# Fitting a nanobody to a DUF2283 protein

How does a binder grip a surface where acidic side chains lie among small hydrophobic patches? Carboxylates accept hydrogen bonds and attract positive charge but are costly to bury without partners, while nonpolar patches call for a close fit. This problem is posed by a DUF2283 domain-containing protein from Corynebacterium.

Target sequence: MNFNYDPEADAAYLAISQSGALPEKQISAITTEGMEGEIEIDVDEDGKVIGIEFVNASLILPADYLRK

Starting nanobody (VHH): QVQLQESGGGLVQTGGSLRLSCKASGRTSSTRFMAWSRQAPGKQREFVASIVLKNGNAYYSGSVKGRFTVSRDNAKETVYLQMNDLKPEDSAVYYCAAIARTFDEDSPGPVAYWGRGTQVTVSS

Modelled complex:
């Protein structure tokens, strides 16, 4: 899997499908109390999950995972 | 490309308020969320607040939560940062960012566009 973290944007993207696929729909606003960011899931026209975006990634993902 | 213009900075006394604006222009359709960061002399740039453009959800660093409010006006392609109860520690250059997503085969993922910044100085 291809995980891409941009520290200037503080956003990360986990690509599940091959590059170049475009989302048709998103599941957005996946968050809860105490979480200072959200997860968004990209879904293609066939209903397949193609990627996962982490908004404010440093505030919602473990620092050990982002430092690699 | 997205171009960003911050405005509203200035000098204010401790306990005062300022409202910053950030107007986005250019190819804004791929922008997912916008953020405010700040940098004081001799310090690393730090996250202040963000707002997701599609749903309006806002997120804050612990140091500003309860004092700062980020908001959006999608029709004007503008986000605002209302800063209340300002402290000398809030003095910094405040930067606006627009975070877009690319699906480029070589570099899929987020990309940030930054403004030039606006100075906020809080006197004691």
């Amino acid at each position: 899997m291809n995980f891409n973290y941009d520290p200037e944007a503080d956003a990360a993207y986990l690509a599940i499908s091959q590059s170049g696929a475009l989302p048709e729909k998103q599941i957005s606003a996946i968050t809860t109390e105490g979480m200072e960011g959200e997860i968004e899931i990209d879904v293609d026209e066939d209903g397949k999950v193609i990627g996962i975006e982490f908004v404010n990634a440093s505030l919602i993902l473990p620092a050990d995972y982002l430092r690699k | 490309q997205v171009q960003l213009q911050e405005s509203g900075g200035g000098l204010v006394q401790t306990g005062g308020s300022l409202r910053l604006s950030c107007k986005a222009s250019g190819r804004t359709s791929s922008t997912r969320f916008m953020a405010w960061s700040r940098q004081a002399p001799g310090k690393q740039r730090e996250f202040v607040a963000s707002i997701v453009l599609k749903n309006g959800n806002a997120y804050y660093s612990g140091s500003v939560k309860g004092r700062f409010t980020v908001s959006r006006d999608n029709a004007k392609e503008t986000v605002y940062l209302q800063m209340n109860d300002l402290k000398p520690e809030d003095s910094a250059v405040y930067y606006c960012a627009a975070i877009a997503r690319t699906f480029d085969e070589d570099s899929p993922g987020p990309v940030a566009y930054w403004g030039r910044g606006t100075q906020v100085t809080v006197s004691s």

Residues are numbered sequentially along each chain, without an antibody numbering scheme, and all mutations are in the binder. Every structure and binding outcome here is a computer prediction, with nothing measured. Each trial builds on, and is compared with, the best design so far.

## Around the target's Glu38 and Glu53

Q: In CDR1, Arg32 hydrogen-bonds to the target's Gln26 and forms salt bridges with its Glu40 and Glu53. In CDR2, Tyr59 lies against the target's Glu36, Gly37 and Glu38, hydrogen-bonding to the last. What do R32K and Y59F do?

A: Predicted binding is reduced, and the complex cannot be modelled with confidence. Lysine keeps the charge but has less reach, and phenylalanine keeps the ring but lacks the hydroxyl. Either loss could matter.

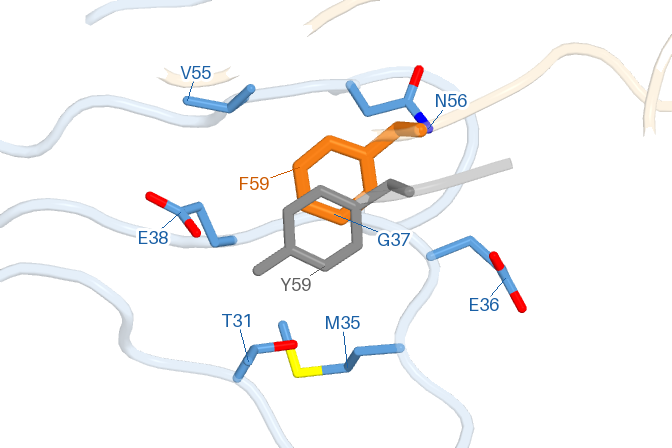
Y59F near the target's Glu36, Gly37 and Glu38, with the old side chain gray, the new one orange and target residues blue. Each close-up shows one of several predicted models, with close polar atoms joined by dashes; some don't hold up in repeat predictions, and the text doesn't count them.

Q: In CDR3, Arg101 rests on the target's Tyr13 and pairs with its Asp42 and Glu53. What if R101K accompanies Y59R, replacing the ring beside the target's Glu38?

A: Again predicted binding is reduced, with no reliable structure. Both new side chains complement the acids, so charge alone seems insufficient.

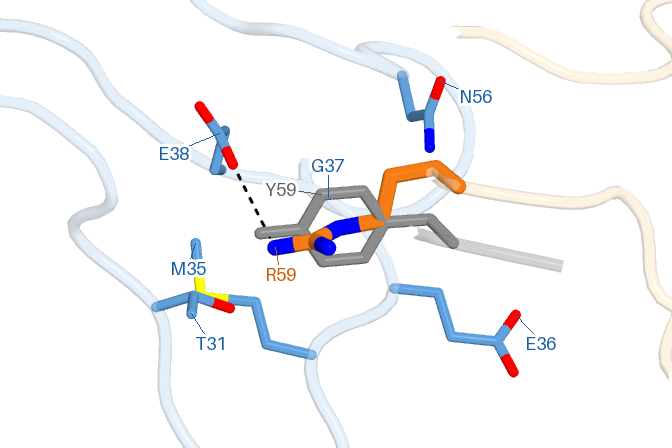
Y59R beside the target's Glu36, Gly37 and Glu38.

Q: Gly109 only grazes the target's Asn4 and Tyr13, and Val111 makes no lasting contact. How do G109E and V111F fare?

A: Predicted binding is essentially unchanged. Glu109 just brushes the target's Asn4 and Phe111 finds no partner, so both probably lie outside the main interface. Nearby, Arg101 loses its salt bridge to the target's Asp42. The starting design is kept.

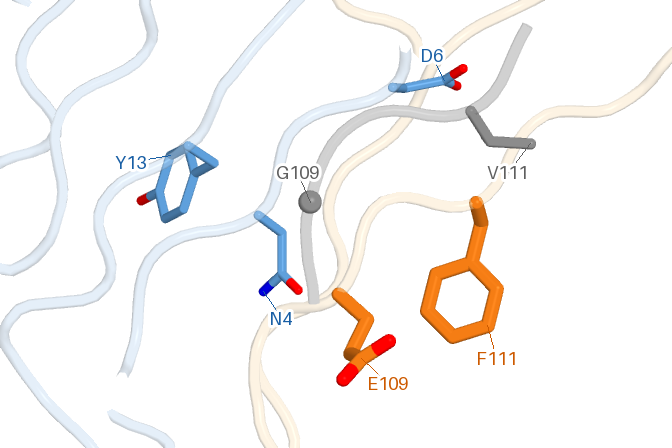
G109E and V111F with the target's Asn4, Asp6 and Tyr13.

Q: Val52 packs against the target's Glu38, while Asn55 and Tyr59 hydrogen-bond to it. What follows from V52T, N55D and Y59F?

A: The trio reduces predicted binding and leaves the binder's placement uncertain. Asp55 would put negative charge beside a carboxylate just as the tyrosine hydroxyl disappears, which plausibly leaves the target's Glu38 poorly partnered.

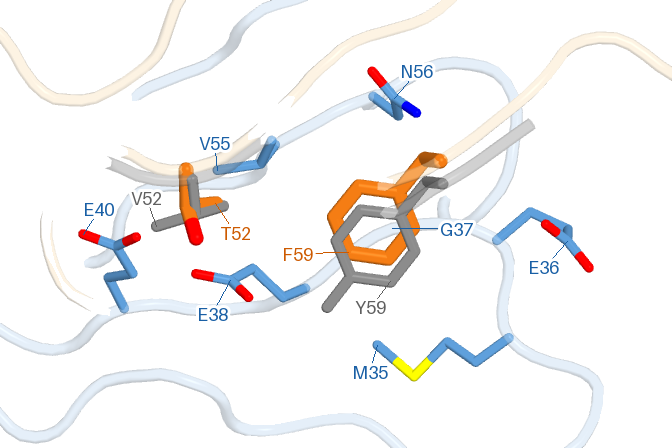
Y59F and V52T around the target's Glu38, Glu40 and Val55.

## The alanine patch and neighboring acids

Q: Ile99 sits on the target's Ala9, and Gly109 is at the fringe near its Asn4 and Tyr13. What is the effect of I99P with G109S?

A: There is no appreciable change in predicted binding, and neither mutation is kept. Pro99 has no stable contact, and Ser109 skims the target's Asp6. The binder's Ala35 and Phe47 now cover the target's Ala9, perhaps compensating for the isoleucine.

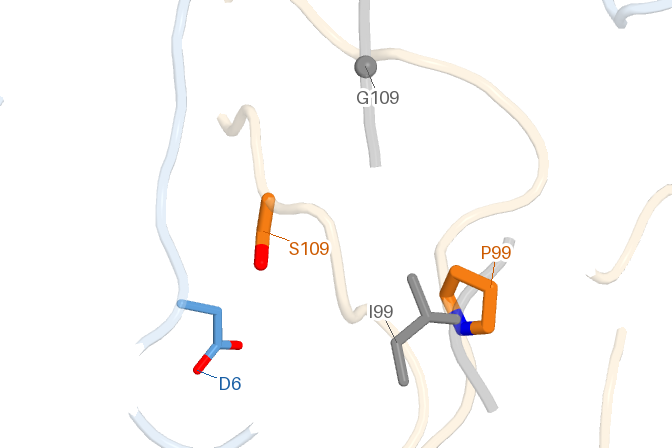
I99P and G109S near the target's Asp6, with the old binder superimposed on the new pose.

Q: Pro110 nestles against the target's Ala11 and Ala12, and Tyr59 bonds to its Glu38. What about Y59D with P110W?

A: Predicted binding is greatly reduced, and no trustworthy complex emerges. Aspartate could repel the target's Glu36 and Glu38, and tryptophan may be too bulky for the alanine patch.

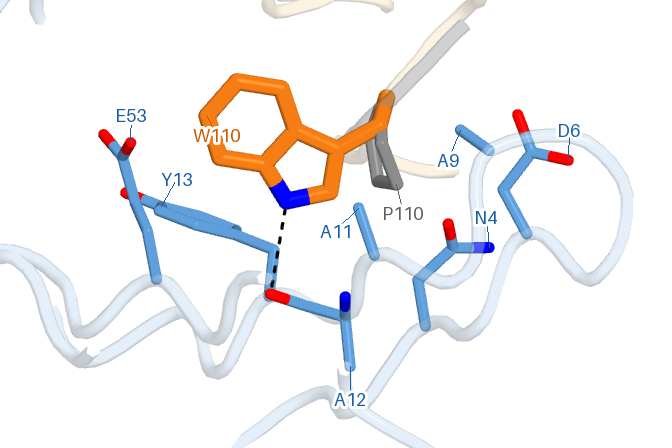
P110W beside the target's Ala11, Ala12 and Tyr13.

Q: Asn55 bonds to the target's Glu38, Arg101 pairs with its Asp42 and Glu53, and Phe103 lies on its Leu22 and Pro23. What do N55R, R101T and F103R do together?

A: They leave predicted binding about the same and are not retained. Arg55 bonds to the target's Ser28, while Thr101 touches its Tyr13 and bonds to Glu53. Arg103 hydrogen-bonds to the target's Tyr13 and the backbone of its Ala21 and Ile50. The salt bridges at position 101 therefore look replaceable.

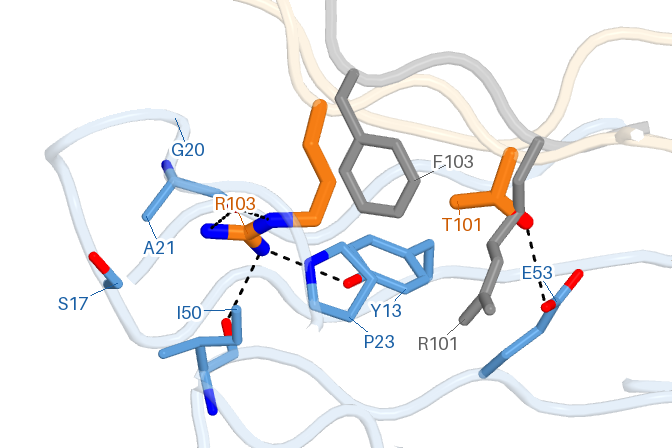
F103R and R101T among the target's Tyr13, Ala21, Ile50 and Glu53.

Q: Asn57 and Tyr59 both hydrogen-bond to the target's Glu38. What happens with N57R and Y59A?

A: The pair sharply reduces predicted binding, giving no dependable structure. Alanine offers neither ring nor hydroxyl, and a nearby arginine apparently cannot make up for that.

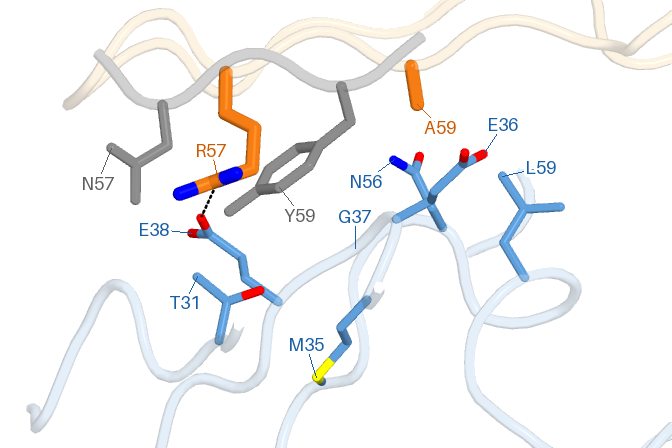
Y59A and N57R near the target's Glu36, Gly37 and Glu38.

Q: Arg32 pairs with the target's Glu40 and Glu53, Tyr59 bonds to its Glu38, and Phe103 covers its Leu22 and Pro23. How does the combination R32G, Y59E and F103G fare?

A: Predicted binding is much reduced, and the pose is unresolved. The glycines remove contact surface and may loosen their loops, while Glu59 would face like charges. Their shares cannot be separated.

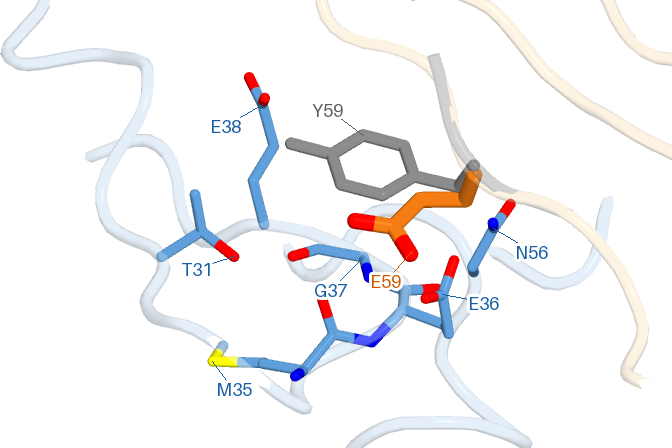
Y59E by the target's Glu36 and Glu38, with the variant overlaid on the earlier design's pose.

## The Tyr13 face and the CDR2 contact

Q: Arg101 contacts the target's Tyr13, Asp42 and Glu53, the backbone of Pro108 bonds to its Asn4, and Pro110 rests on its Ala11 and Ala12. What do R101V, P108T and P110I bring?

A: Predicted binding is improved, making this the best design so far, and all three are carried forward. Val101 gives up the salt bridges but stays on the target's Tyr13. Thr108 packs against the target's Tyr13 and Ala15, its backbone bonding to Gln18. Ile110 covers the target's Ala11, Ala12 and Tyr13 and takes over the backbone bond to Asn4. Closer packing around the target's tyrosine may explain the gain, though no mutation is isolated.

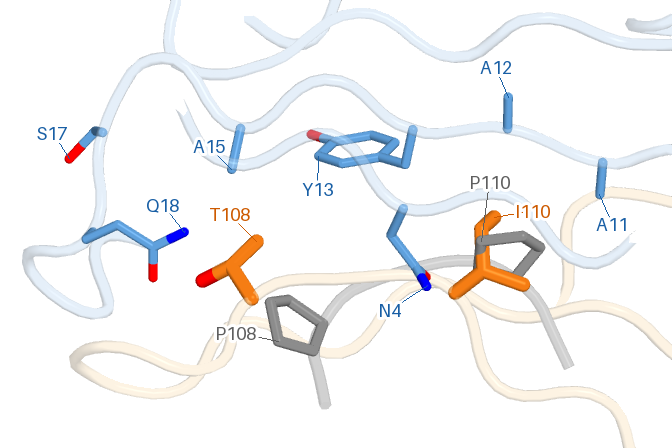
P110I and P108T along the target's Asn4, Ala11, Tyr13, Ala15 and Gln18.

Q: Tyr59 now touches the target's Val55 and Asn56 as well as bonding to its Glu38, and Ile110 covers the alanine patch. What comes of Y59F with I110R?

A: A large reduction in predicted binding follows, with no credible pose. The missing hydroxyl is a recurring suspect, although arginine may also suit the nonpolar patch poorly.

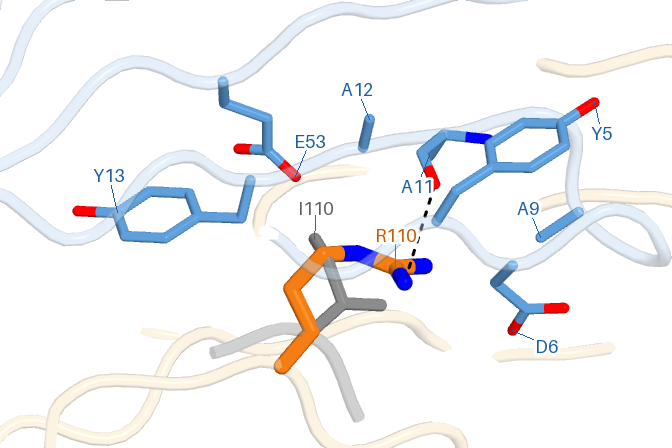
I110R near the target's Ala11, Ala12, Tyr13 and Glu53.

Q: Arg32 now pairs with the target's Asp42 and Glu53, while Tyr59 still bonds to its Glu38. What do R32F and Y59M do?

A: Predicted binding is strongly reduced, and the binder cannot be placed reliably. Methionine lacks both the flat ring and the donor that seem to suit the target's Glu38. The effect of Phe32 cannot be read separately here.

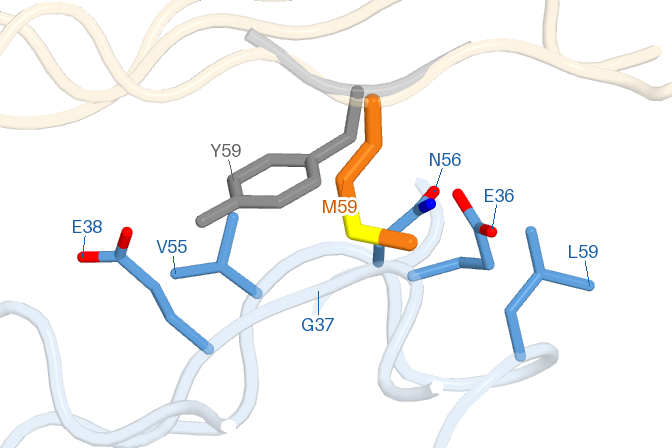
Y59M near the target's Glu38, Val55 and Asn56, with the variant superimposed on the earlier design's pose.

Q: Lys54 lightly touches the target's Gln26 and Ser28, and Phe103 packs against its Tyr13, Leu22, Pro23 and Ile50. How do K54L and F103K compare?

A: This variant has reduced predicted binding. Leu54 remains peripheral, while Lys103 contacts only the target's Gly20, and the backbone bonds from the binder's Asp106 and Ser107 to the target's Gln18 disappear. Lost packing and a shifted CDR3 are the likelier causes.

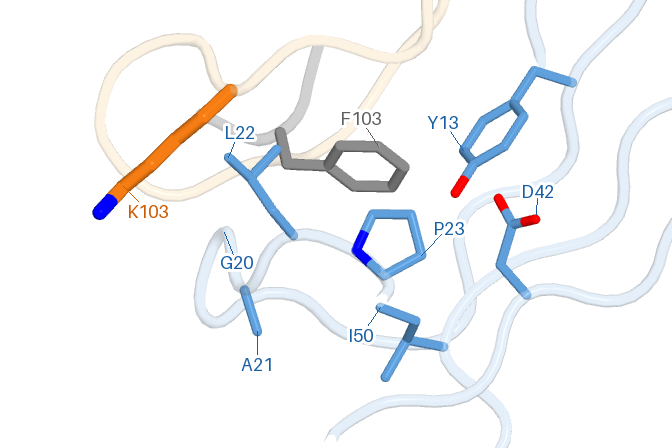
F103K among the target's Tyr13, Gly20, Leu22, Pro23 and Ile50.

Q: Val52 fits against the target's Glu38 and Val55, and Ile110 against its Ala11, Ala12 and Tyr13. What is the result of V52I with I110K?

A: Predicted binding is steeply reduced, with no convincing complex, even though Tyr59 is intact. Isoleucine might crowd the CDR2 contact, or lysine might bury an unpaired charge on the alanines.

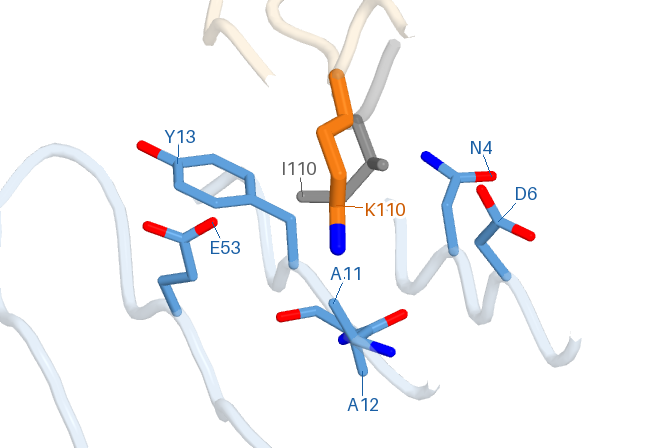
I110K beside the target's Ala11, Ala12 and Tyr13.

Q: Arg32 bridges to the target's Asp42 and Glu53, and Tyr59 spans its Glu38 and Val55. What if both become asparagine, through R32N and Y59N?

A: The result is a major reduction in predicted binding and an undefined pose. Asparagine can donate hydrogen bonds but probably lacks the tyrosine's reach and packing surface. The lost salt bridges may contribute.

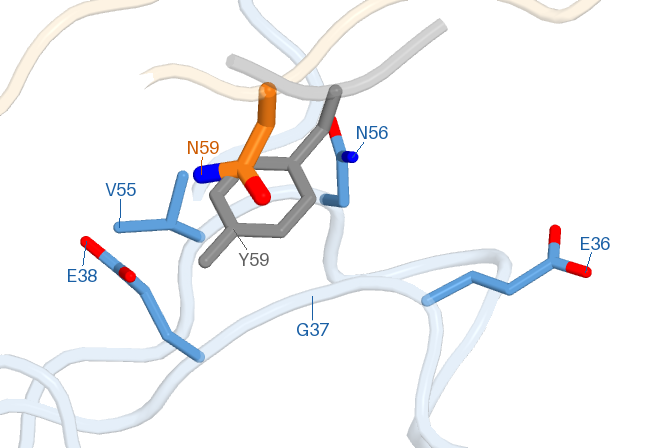
Y59N near the target's Glu38, Val55 and Asn56.

## Where CDR1 and CDR3 meet the target's strands

Q: Phe33 contacts the target's Ala11, Glu53 and Val55, while Ile110 covers the alanine patch and bonds through its backbone to the target's Asn4. What do F33L and I110P do?

A: They improve predicted binding, and both enter the best design so far, restoring the original proline. Leu33 touches only the target's Val55 and Pro110 only its Asn4. Thr108 picks up the backbone bond to that asparagine, and the binder's Phe47 reaches the target's Glu8. These contacts do not clearly explain the gain, though proline may stiffen the loop usefully.

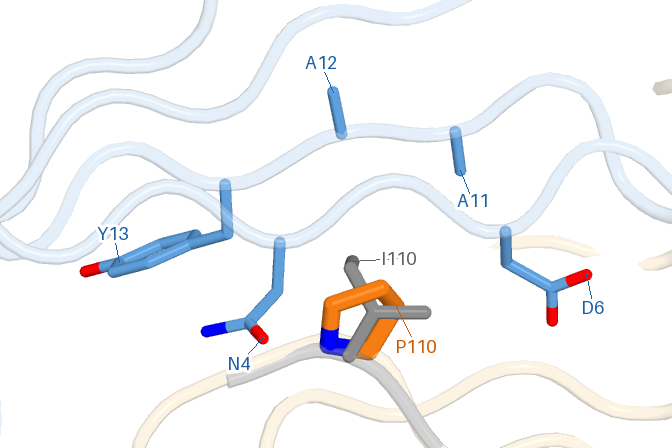
I110P with the target's Asn4, Ala11, Ala12 and Tyr13.

Q: Phe103 lies on the target's Tyr13, Leu22 and Pro23, and Pro110 on its Asn4. How do F103Y and P110E fare?

A: Predicted binding holds roughly steady, so neither is adopted. Tyr103 hydrogen-bonds to the target's Tyr13 and Asp42. Glu110 packs on the target's Tyr13 but sits close to the like charge of its Glu53, and Thr108 loses contacts. Gains and costs may cancel.

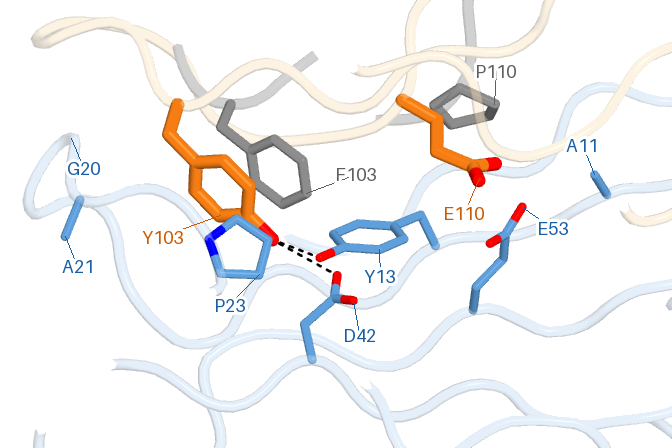
F103Y and P110E near the target's Tyr13, Pro23, Asp42 and Glu53.

Q: Next to Phe103, with its contacts to the target's Tyr13, Leu22 and Pro23, Asp104 grazes the target's Gly20. What about F103L with D104S?

A: Predicted binding is effectively unchanged, and the best design so far stands. Leu103 moves to the target's Ala15, Ser104 skims its Gln18, and Pro110 regains its Ala11 and Ala12. The loop seems able to repack without a ring at position 103.

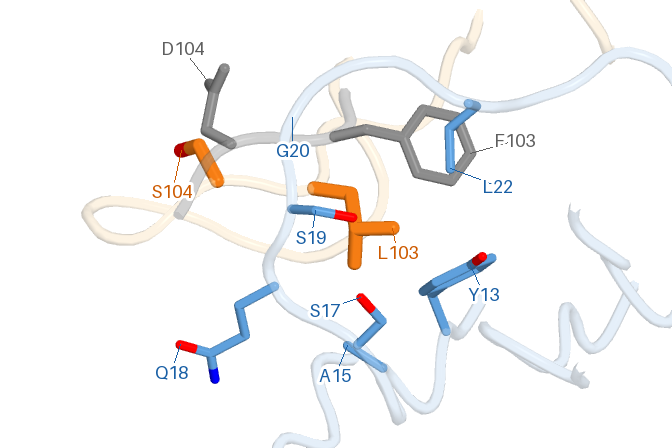
F103L and D104S near the target's Tyr13, Ala15, Gln18 and Leu22.

Q: Arg32 forms salt bridges with the target's Asp42 and Glu53, and Val101 touches its Tyr13. What do R32F and V101Y do?

A: Predicted binding is improved, and both are kept. Phe32 packs against the target's Glu53. Tyr101 hydrogen-bonds to the target's Tyr13 and Asp42 and lies on its Leu22 and Pro23, taking over some of Phe103's contacts. Its hydroxyl plausibly replaces Arg32 as the aspartate's partner, though the credit belongs to the pair. Since Phe32 is accommodated here, Y59M looks the likelier cause of the earlier loss with R32F.

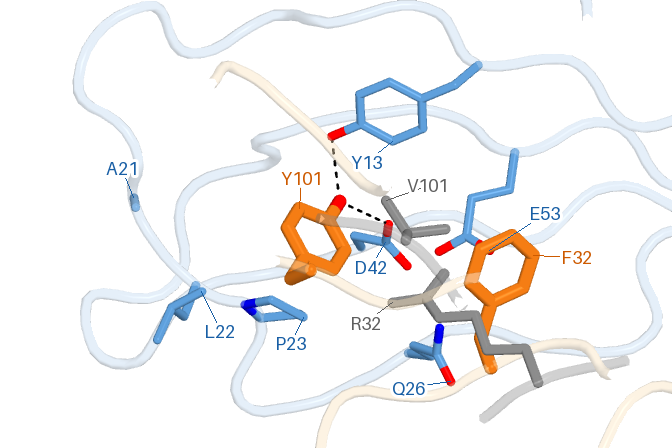
V101Y and R32F among the target's Tyr13, Leu22, Pro23, Asp42 and Glu53.

## What the target wants

That variant is the best overall. It differs from the start by R32F, F33L, R101Y and P108T, and its predicted binding is greatly improved, although the modelled interface is only moderately confident.

Final sequence: QVQLQESGGGLVQTGGSLRLSCKASGRTSSTFLMAWSRQAPGKQREFVASIVLKNGNAYYSGSVKGRFTVSRDNAKETVYLQMNDLKPEDSAVYYCAAIAYTFDEDSTGPVAYWGRGTQVTVSS

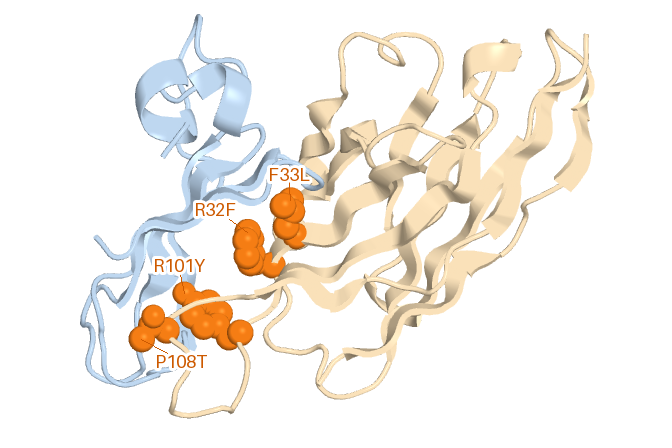
The whole final complex, with the target pale blue, the binder pale orange and side chains that differ from the start as orange spheres.

The predictions favor uncharged hydrogen-bond donors and close packing against this acidic surface. In CDR2, they favor Tyr59, Asn55 and Asn57 bonding to the target's Glu38, with Val52 alongside. Every variant lacking Tyr59 has reduced predicted binding, although each carries other mutations too.

In CDR3, they favor a tyrosine at 101 that spans the target's Tyr13, Leu22, Pro23 and Asp42, with threonine at 108 and proline at 110. In CDR1, nonpolar Phe32 and Leu33 suit the target's Glu53 and Val55, while the binder's Phe47 and Ile99 cover the target's Ala9. Positions 104, 109 and 111 appear tolerant, and 103 accepts several large side chains.

The predictions argue against replacing Tyr59 or placing acids near the target's Glu38. Less certainly, since companion mutations cloud each case, they disfavor tryptophan or positive charge at 110 and lysine or glycine at 103. Salt bridges from positions 32 and 101 appear dispensable when packing and neutral hydrogen bonds take their place.